# Nanobody variants against the ParE protein of Methylobacteriaceae

The surface covered by this nanobody was a largely helical face of the plasmid stabilization system protein ParE from Methylobacteriaceae, where leucine and methionine side chains lay beside charged and polar ones. All structures and outcomes were computed rather than measured, with each effect judged by comparing predicted interfaces.

Target sequence: MRLRLTRPAASQLDKVLAYLDRRNPQGARKVQQRLGAAMDLLLHHPFAGSRTARPGIRRLMARPYPYAITYQVAANEIVILGIRHTARRPQP

Starting nanobody (VHH): EVQLVESGGGLVQPGRSLTLSCAASGFTFRLYSMGWYRQAPGKQRELVAAINNEGAKYADSVKGRFTISRDNAKNSIYLQMNSLRPEDTALYYCAASLFEGFVVYWGQGTQVTVSS

Predicted complex (target, then binder):
């Protein structure tokens, strides 16, 4: 079992971490480490994430941080499709 | 576009030194763990050295002989290879990882040949 990120997912991850690094470098490293642990979990437990409304696409939360990983399980690989901040809008 | 471009490989005699360089572009370099991997003919690709903000680590076979360094201002990493041996002969790849053990970007490789 191997893991890869799609080009959009790699770009999303880079943008998330760059934004955090600019505001809170220590926090960016912790989020980076947590996302790594989440992806390692998926290598051992490919179906750990919840099903989504889209067939074949699963979602794993990177708790305690407000980020979600969307992915699919293909033949012998985990394909990371996106890494996105969980939305809190609209806010009064 | 992401690019990792290795340079500095070549043919050298045993006991000599080489410095490999890798220039990176197209991503936020400072956030990545950077490393050098090598693949000898007929063997699996193996980690040689890695460096992040916490420090550097090395394969046992190169400790004391090789030194990895990084320059975030130049988006570059380097591998100083001293006391080269024939078993160091391999194609050397630059790699960028966001997560331990998970390489996101690979370079094309630069050949190092240690031979009389």
């Amino acid at each position: 079992m191997r893991l890869r990120l799609t080009r959009p997912a790699a770009s999303q991850l880079d943008k998330v971490l760059a934004y955090l690094d600019r505001r809170n470098p220590q926090g960016a490293r912790k989020v980076q480490q947590r996302l790594g642990a989440a992806m390692d979990l998926l290598l051992h437990h490919p179906f750990a994430g919840s099903r989504t409304a889209r067939p074949g696409i699963r979602r794993l939360m990177a708790r305690p941080y407000p980020y979600a990983i969307t992915y699919q399980v293909a033949a012998n690989e985990i394909v990371i499709l996106g890494i996105r901040h969980t939305a809190r809008r609209p806010q009064p | 576009e992401v690019q990792l471009v290795e340079s500095g490989g070549g043919l050298v005699q045993p006991g000599r030194s080489l410095t490999l360089s890798c220039a990176a572009s197209g991503f936020t370099f400072r956030l990545y763990s950077m490393g050098w991997y090598r693949q000898a003919p007929g063997k699996q690709r193996e980690l040689v050295a890695a460096i992040n903000n916490e420090g550097a680590k090395y394969a046992d076979s190169v400790k004391g002989r090789f030194t990895i360094s990084r320059d975030n201002a130049k988006n570059s990493i380097y591998l100083q290879m001293n006391s080269l041996r024939p078993e160091d002969t391999a194609l050397y790849y630059c790699a960028a990882s966001l997560f331990e053990g998970f390489v996101v970007y690979w370079g094309q490789g630069t050949q190092v040949t240690v031979s009389s």

Residues are numbered sequentially along each chain, without an antibody numbering scheme. In the binder's CDR1 loop, Thr28 and Tyr32 initially hydrogen-bonded to ParE Asp14, Arg30 formed a salt bridge with ParE Asp21, and Leu31 rested against ParE Leu17 and Asp21. In CDR3, Leu98 met target Leu13, Phe99 covered target Leu35, Gly36 and Met39, and Phe102 reached target Leu43. Each round applied one or more swaps to the baseline, the best design up to that point.

## Round 1: V104D

With V104D, the modelled interface deteriorated sharply, and the starting design remained the baseline. Val104 in CDR3 had only grazed target Ala10, yet the aspartate variant could not be placed on ParE with confidence. A charge beside this nonpolar patch was probably costly, even where the original contact was light.

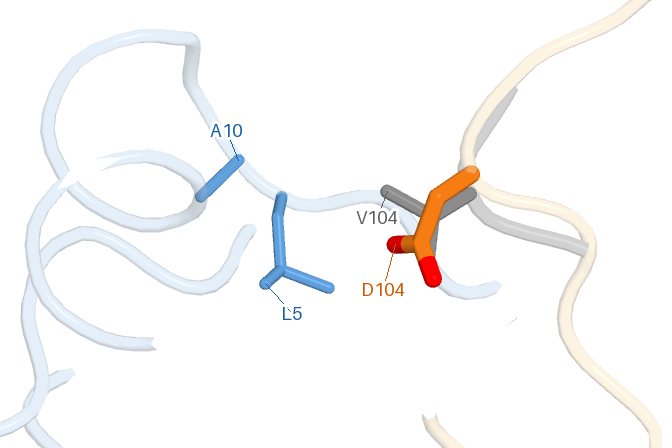
V104D near target Leu5 and Ala10, with the old side chain in gray, the new one in orange and target residues in blue. Only one of the repeated predictions is pictured each time, with dashes for its possible hydrogen bonds; only those that persist from model to model count as bonds in the text.

## Round 2: F102I

The F102I variant was predicted to bind far better and became the baseline. Binder Phe102 had leaned on target Leu43, whereas isoleucine settled against Leu3 and Met39. Binder Phe99 gave up Met39, but its neighbour Leu98 gained target Gln32, Leu35 and Gly36. The smaller, branched side chain may have let CDR3 sit more snugly.

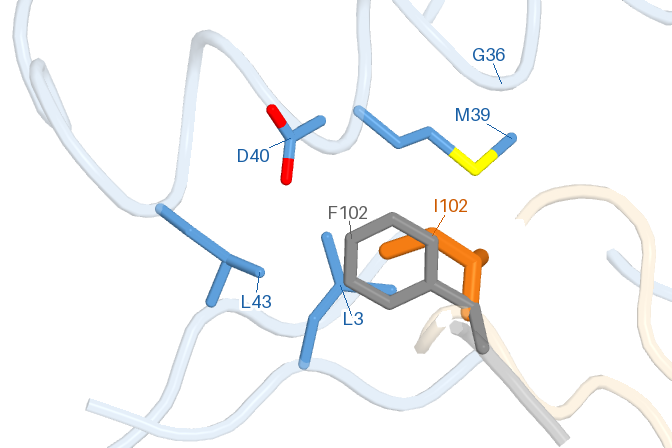
F102I among target Leu3, Met39 and Leu43.

## Round 3: T28V

T28V was predicted to be neutral and was not carried forward. Valine, similar in shape to threonine but without the hydroxyl, lost the side-chain hydrogen bond to target Asp14. It kept the backbone bond and lay against target Ala18 and Asp21. Added packing here and elsewhere in CDR1 may have offset the loss.

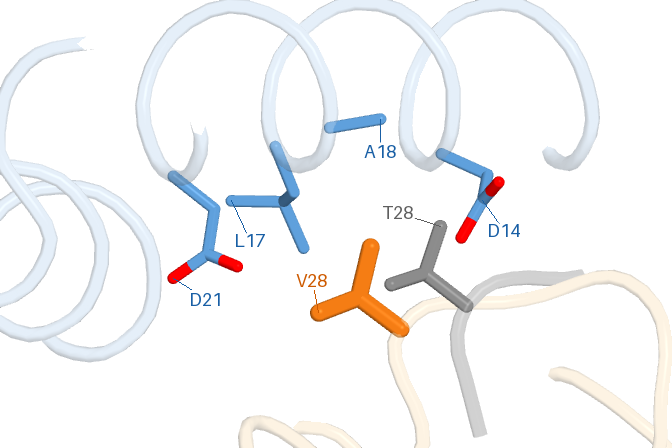
T28V beside target Asp14, Ala18 and Asp21.

## Round 4: L98N and Y105V

Computed binding fell steeply with L98N and Y105V, so the baseline stood. Binder Leu98 had nestled among target Leu13, Gln32, Leu35, Gly36 and Met39, while Tyr105 had touched target Ala10 and hydrogen-bonded to its backbone. The variant had no reliable pose. A polar amide in such greasy surroundings was a plausible cause, though the two swaps were not separated.

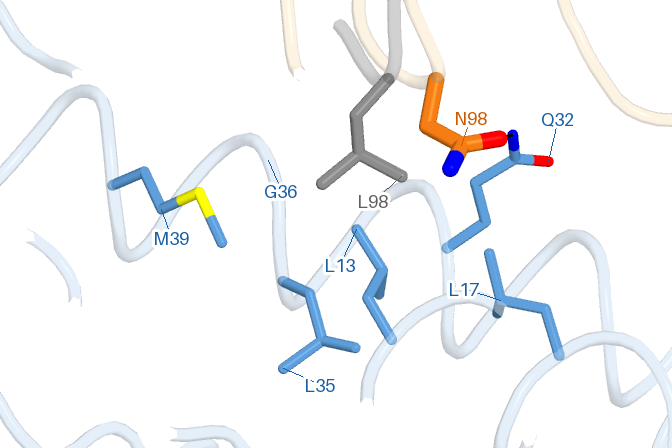
L98N with target Leu13, Leu17, Gln32, Leu35 and Met39.

## Round 5: Y32T

Y32T made the modelled interaction much weaker and was dropped. The binder's tyrosine had both pressed against target Asp14 and hydrogen-bonded to it, while threonine merely brushed target Gln32. Several CDR3 contacts also disappeared. Threonine has a hydroxyl too, but apparently lacked the reach to deliver it to the aspartate.

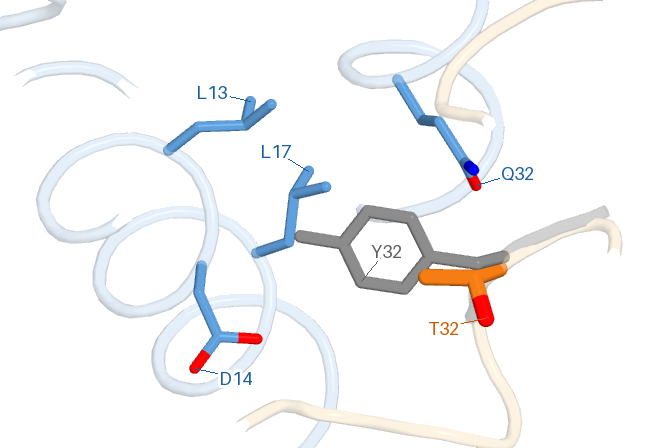
Y32T near target Asp14, Leu17 and Gln32.

## Round 6: T28H and R30A

The modelled interface improved with T28H and R30A, and both entered the baseline. Binder His28 preserved the hydrogen bonds to target Asp14 and added packing against Asp14 and Ala18. Ala30 gave up the salt bridge to target Asp21. The pose shifted, bringing binder Leu98 onto target Leu17 and Phe99 onto target Leu13 and Gln32, at the expense of some other contacts. Neither swap could be credited alone.

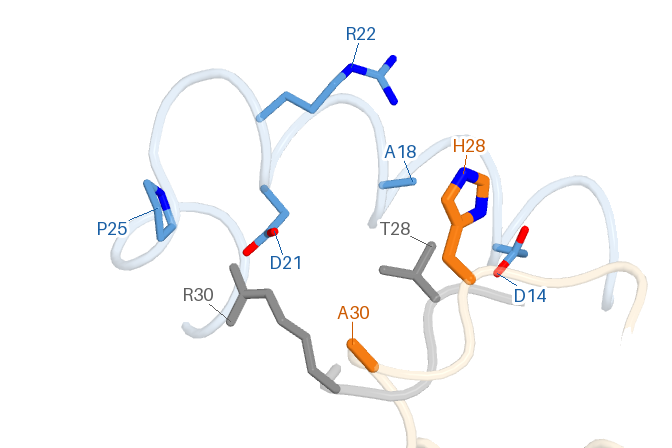
T28H and R30A facing target Asp14, Ala18 and Asp21.

## Round 7: H28T, L31I and A56T

Together, H28T, L31I and A56T were predicted to be strongly deleterious, and none was kept. Binder Thr28 retained the backbone bond to target Asp14 but lost histidine's side-chain contacts with it. Ile31 still met target Leu17 and Asp21, though no longer Ala18. Position 56 in CDR2 made no lasting contact either way. A looser CDR1 may have contributed, but these modest changes did not fully explain so large a drop.

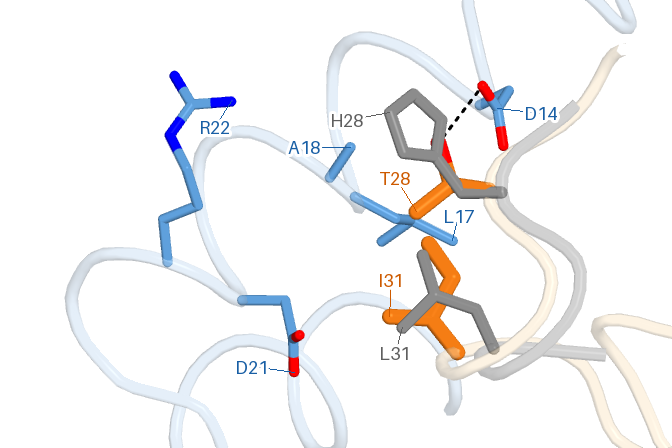
L31I and H28T against target Asp14, Leu17, Ala18 and Asp21.

## Round 8: H28K, Y32H and L98H

The variant carrying H28K, Y32H and L98H was predicted to bind far worse, leaving the baseline unchanged. No trustworthy complex emerged. The swaps replaced both binder residues that held target Asp14, along with the leucine that covered target Leu13 and Leu17. Disturbing polar and hydrophobic contacts at once was probably too much.

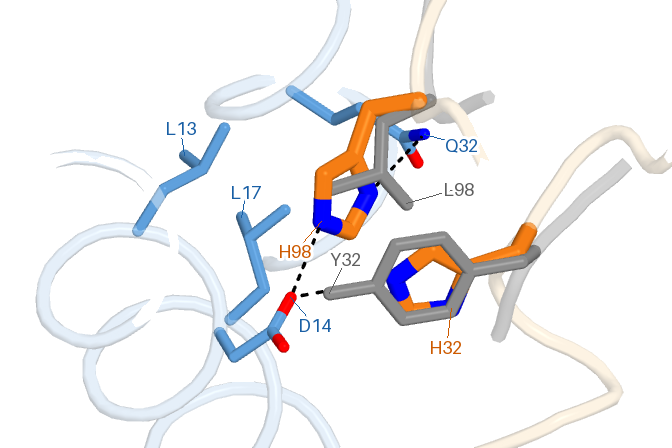
L98H and Y32H with target Leu13, Asp14, Leu17 and Gln32.

## Round 9: A30R, L31I and V104L

Computed binding went up with A30R, L31I and V104L, and this variant became the baseline. Binder Arg30 restored the salt bridge to target Asp21, and the His28 side chain moved its hydrogen bond from Asp14 to that same aspartate. Ile31 again lost target Ala18. Leu104 reached Leu5 on a target strand, where valine had touched Ala10. The salt bridge and the longer hydrophobic side chain were both plausible contributors.

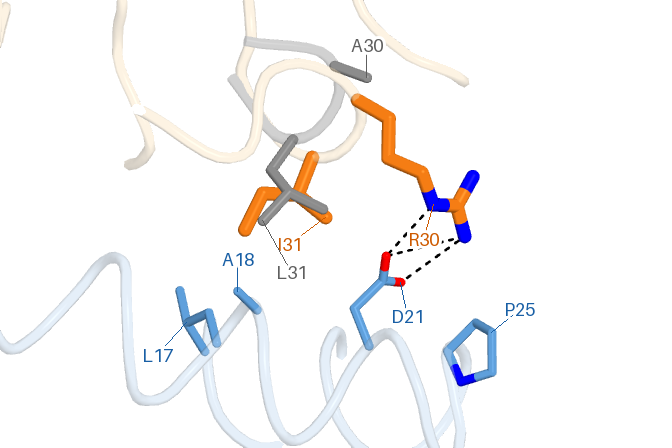
L31I and A30R near target Leu17, Ala18 and Asp21.

## Round 10: H28T and E54V

H28T with E54V weakened the modelled interaction, and the pair was set aside. Binder Thr28 hydrogen-bonded to target Asp14 but lacked histidine's contacts with Asp21. In CDR2, Glu54 had formed a salt bridge with target Arg29, whereas valine found no stable partner. Either loss could have accounted for the decline.

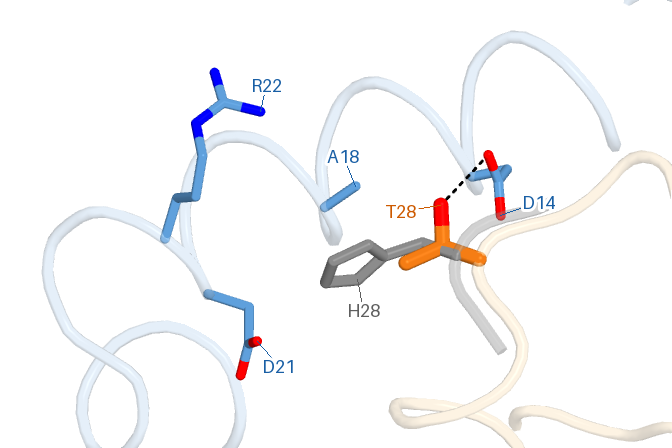
H28T alongside target Asp14, Ala18 and Asp21.

## Round 11: F99H

F99H was predicted to be deleterious, so phenylalanine stayed. Binder Phe99 had spanned target Leu13, Gln32, Leu35, Gly36 and Met39. Of these, histidine kept only Gly36, and it hydrogen-bonded to that residue's backbone and to target Asp40. The new polar bonds apparently did not repay the lost hydrophobic burial.

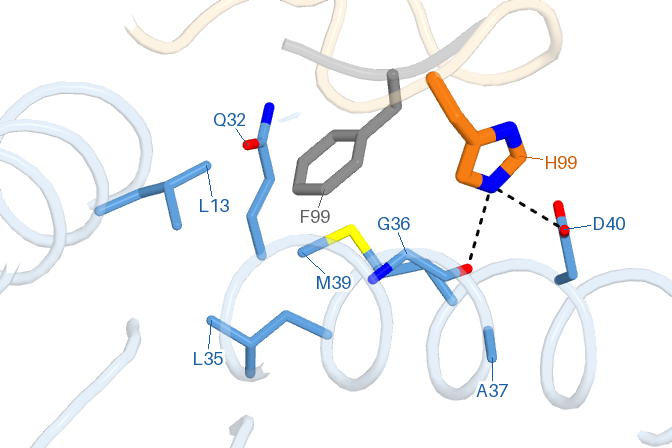
F99H amid target Leu13, Leu35, Gly36, Met39 and Asp40.

## Round 12: I102T and L104D

After I102T and L104D, the modelled interface deteriorated greatly, and the baseline held. Binder Ile102 had by then only skimmed target Leu3 and Leu5, and threonine sat against Leu3. Asp104 kept little of leucine's contact with target Leu5, and binder Tyr105 left target Ala10. Both swaps brought polar groups toward the strand leucines, probably a poor chemical match.

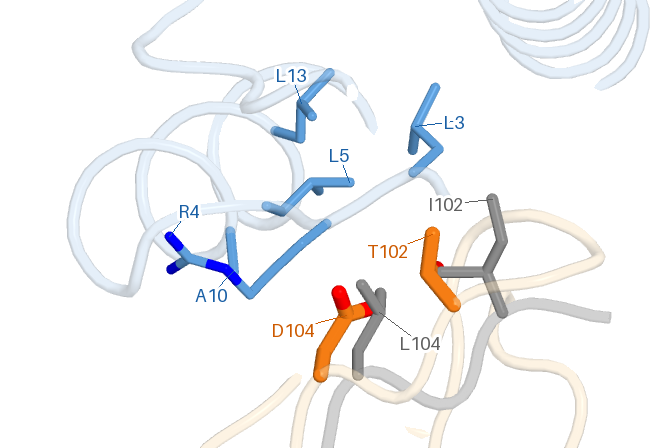
I102T and L104D beside target Leu3, Leu5 and Ala10.

## Round 13: L98V

Computed binding went down with L98V, which was not retained. Like leucine, binder Val98 touched target Leu13 and Leu17 and made a backbone hydrogen bond to Gln32. It also picked up packing against Gln32 as binder Phe99 lost it. The contacts offered no clear explanation, though the shorter side chain may have filled the space less well.

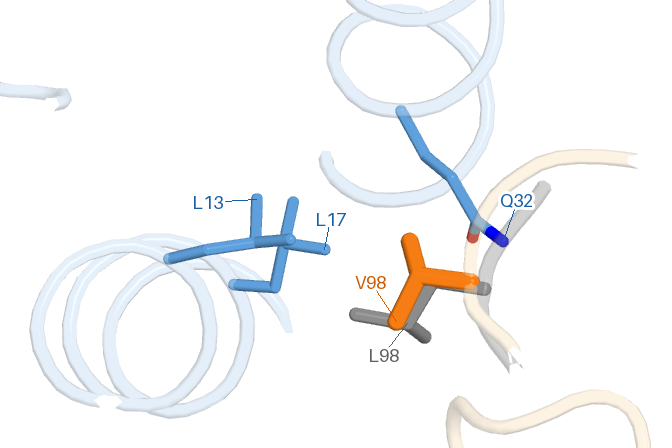
L98V with target Leu13, Leu17 and Gln32.

## Round 14: E54Q and L98D

Combining E54Q and L98D gave a variant predicted to bind far worse, and it was discarded. Its position on ParE was uncertain. Binder Gln54 lacked the charge that had paired with target Arg29, and Asp98 put a carboxylate where leucine had met target Leu13 and Leu17. Burying that charge seemed the likelier problem, although it was not tested alone.

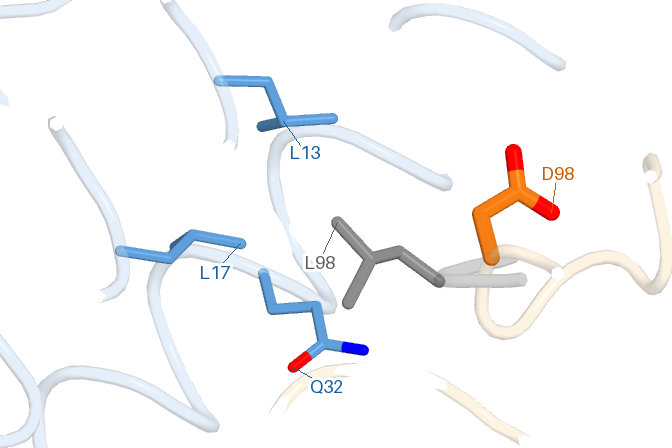
L98D, laid onto the earlier design's pose, near target Leu13, Leu17 and Gln32.

## Round 15: L104D

On its own, L104D made the modelled interaction weaker, and leucine was kept. Binder Asp104 only grazed target Leu5 and Ala10, and Tyr105 again lost its contact with Ala10. The decline was smaller than in round 12, which started from the same baseline. This suggested that I102T had added to the cost there, despite isoleucine's light contacts.

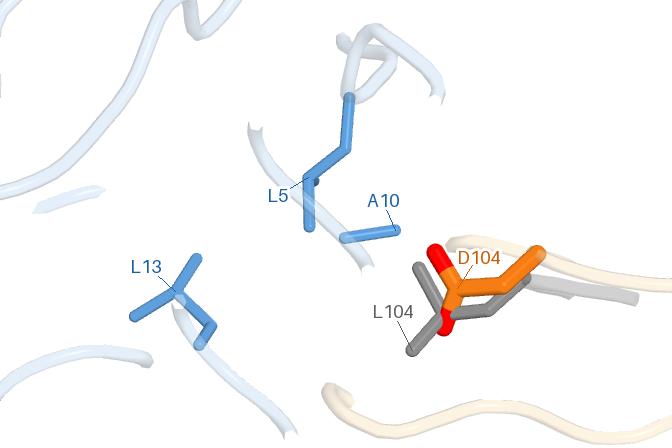
L104D next to target Leu5, Ala10 and Leu13.

## Round 16: I31W

I31W was predicted to be highly deleterious and was not adopted. The binder's tryptophan hydrogen-bonded to target Asp21 and spread across Ala28, Arg29 and Gln32, but abandoned Leu17. Binder His28 also switched from target Asp21 back to Asp14. The bulky ring touched more of ParE, yet probably fitted the spot over Leu17 less well than leucine or isoleucine.

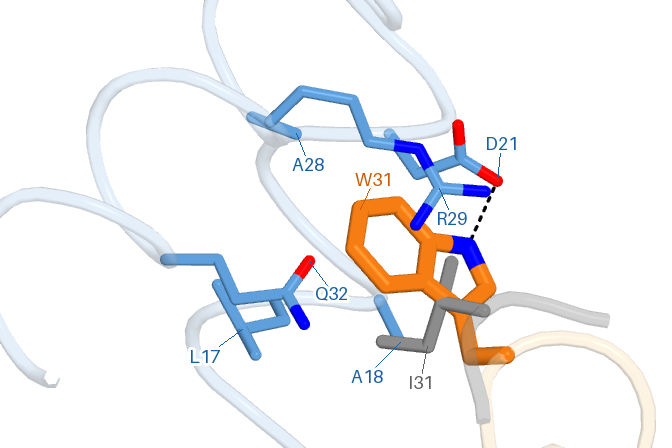
I31W among target Leu17, Asp21, Ala28, Arg29 and Gln32.

## Round 17: L104R

With L104R, computed binding dropped a long way, so the baseline was unchanged. Binder Arg104 left target Leu5, hydrogen-bonded to the Ala10 backbone and formed a salt bridge with Asp14. Meanwhile, binder His28 lost its backbone bond to Asp14, and Leu98 and Tyr105 lost some packing. The new salt bridge seemed to come at the price of more useful contacts.

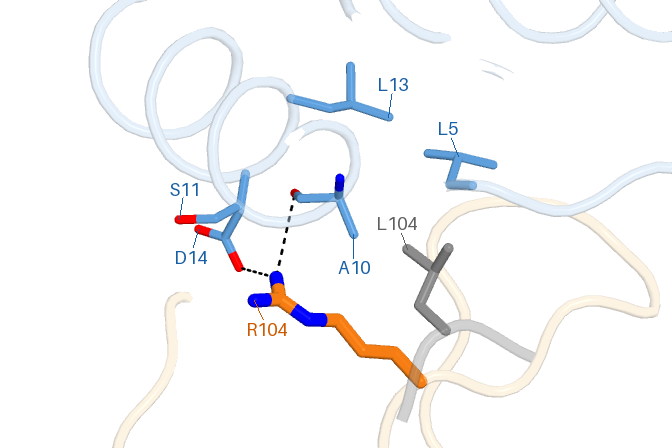
L104R with target Leu5, Ala10 and Asp14.

## Round 18: H28S, R30H and F99S

H28S, R30H and F99S left the modelled interaction far weaker, and all were dropped. In a shifted pose, binder Ser28 kept only the backbone bond to target Asp14, and His30 offered target Asp21 a hydrogen bond in place of a salt bridge. Ser99 scarcely reached target Gly36. Losing the phenyl ring probably mattered, given round 11, but the CDR1 swaps may have shared the cost.

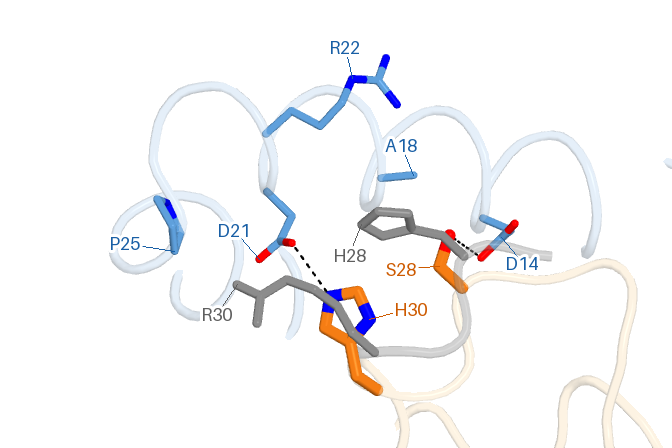
H28S and R30H facing target Asp14, Ala18 and Asp21.

## The resulting design

The best design overall came from round 9 and was predicted to bind far better than the start, with a confidently modelled interface. It carried T28H, L31I, F102I and V104L, with position 30 back at its original arginine.

Final sequence: EVQLVESGGGLVQPGRSLTLSCAASGFHFRIYSMGWYRQAPGKQRELVAAINNEGAKYADSVKGRFTISRDNAKNSIYLQMNSLRPEDTALYYCAASLFEGIVLYWGQGTQVTVSS

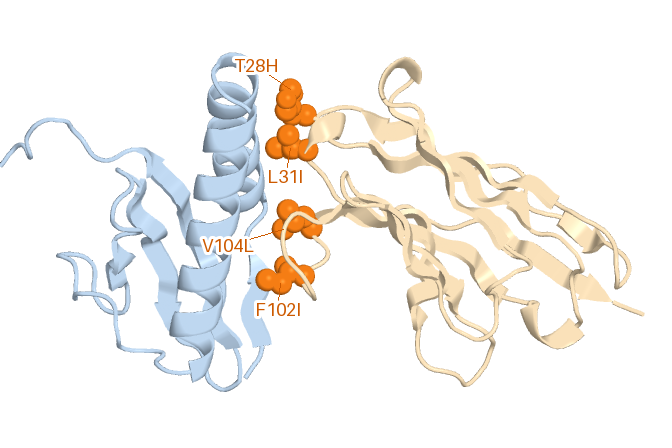
The whole final complex, with the target in pale blue, the binder in pale orange and the side chains that differ from the start as orange spheres.

## What this target wants from a binder

The predictions favored a hydrophobic CDR3. Binder Leu98 suited target Leu13 and Leu17, and Phe99 suited the patch around target Leu35, Gly36 and Met39. Isoleucine at binder position 102 gave the only gain traced to a single swap. Position 104 did best with an aliphatic side chain near target Leu5 and Ala10, with Tyr105 alongside.

In CDR1, the predictions favored tyrosine at 32 to reach target Asp14, and leucine or isoleucine at 31 over target Leu17. The best design also paired binder His28 with target Asp14 and Asp21, Arg30 with Asp21, and CDR2 Glu54 with target Arg29, although their individual contributions were not isolated.

The predictions argued against a charge of either sign at binder position 104, a shorter side chain at 32 or 98, and tryptophan at 31. Polar replacements fared poorly at 99 and, in combined swaps, at 98 and 102. New hydrogen bonds or salt bridges did not rescue computed binding when they replaced well-fitted hydrophobic contacts.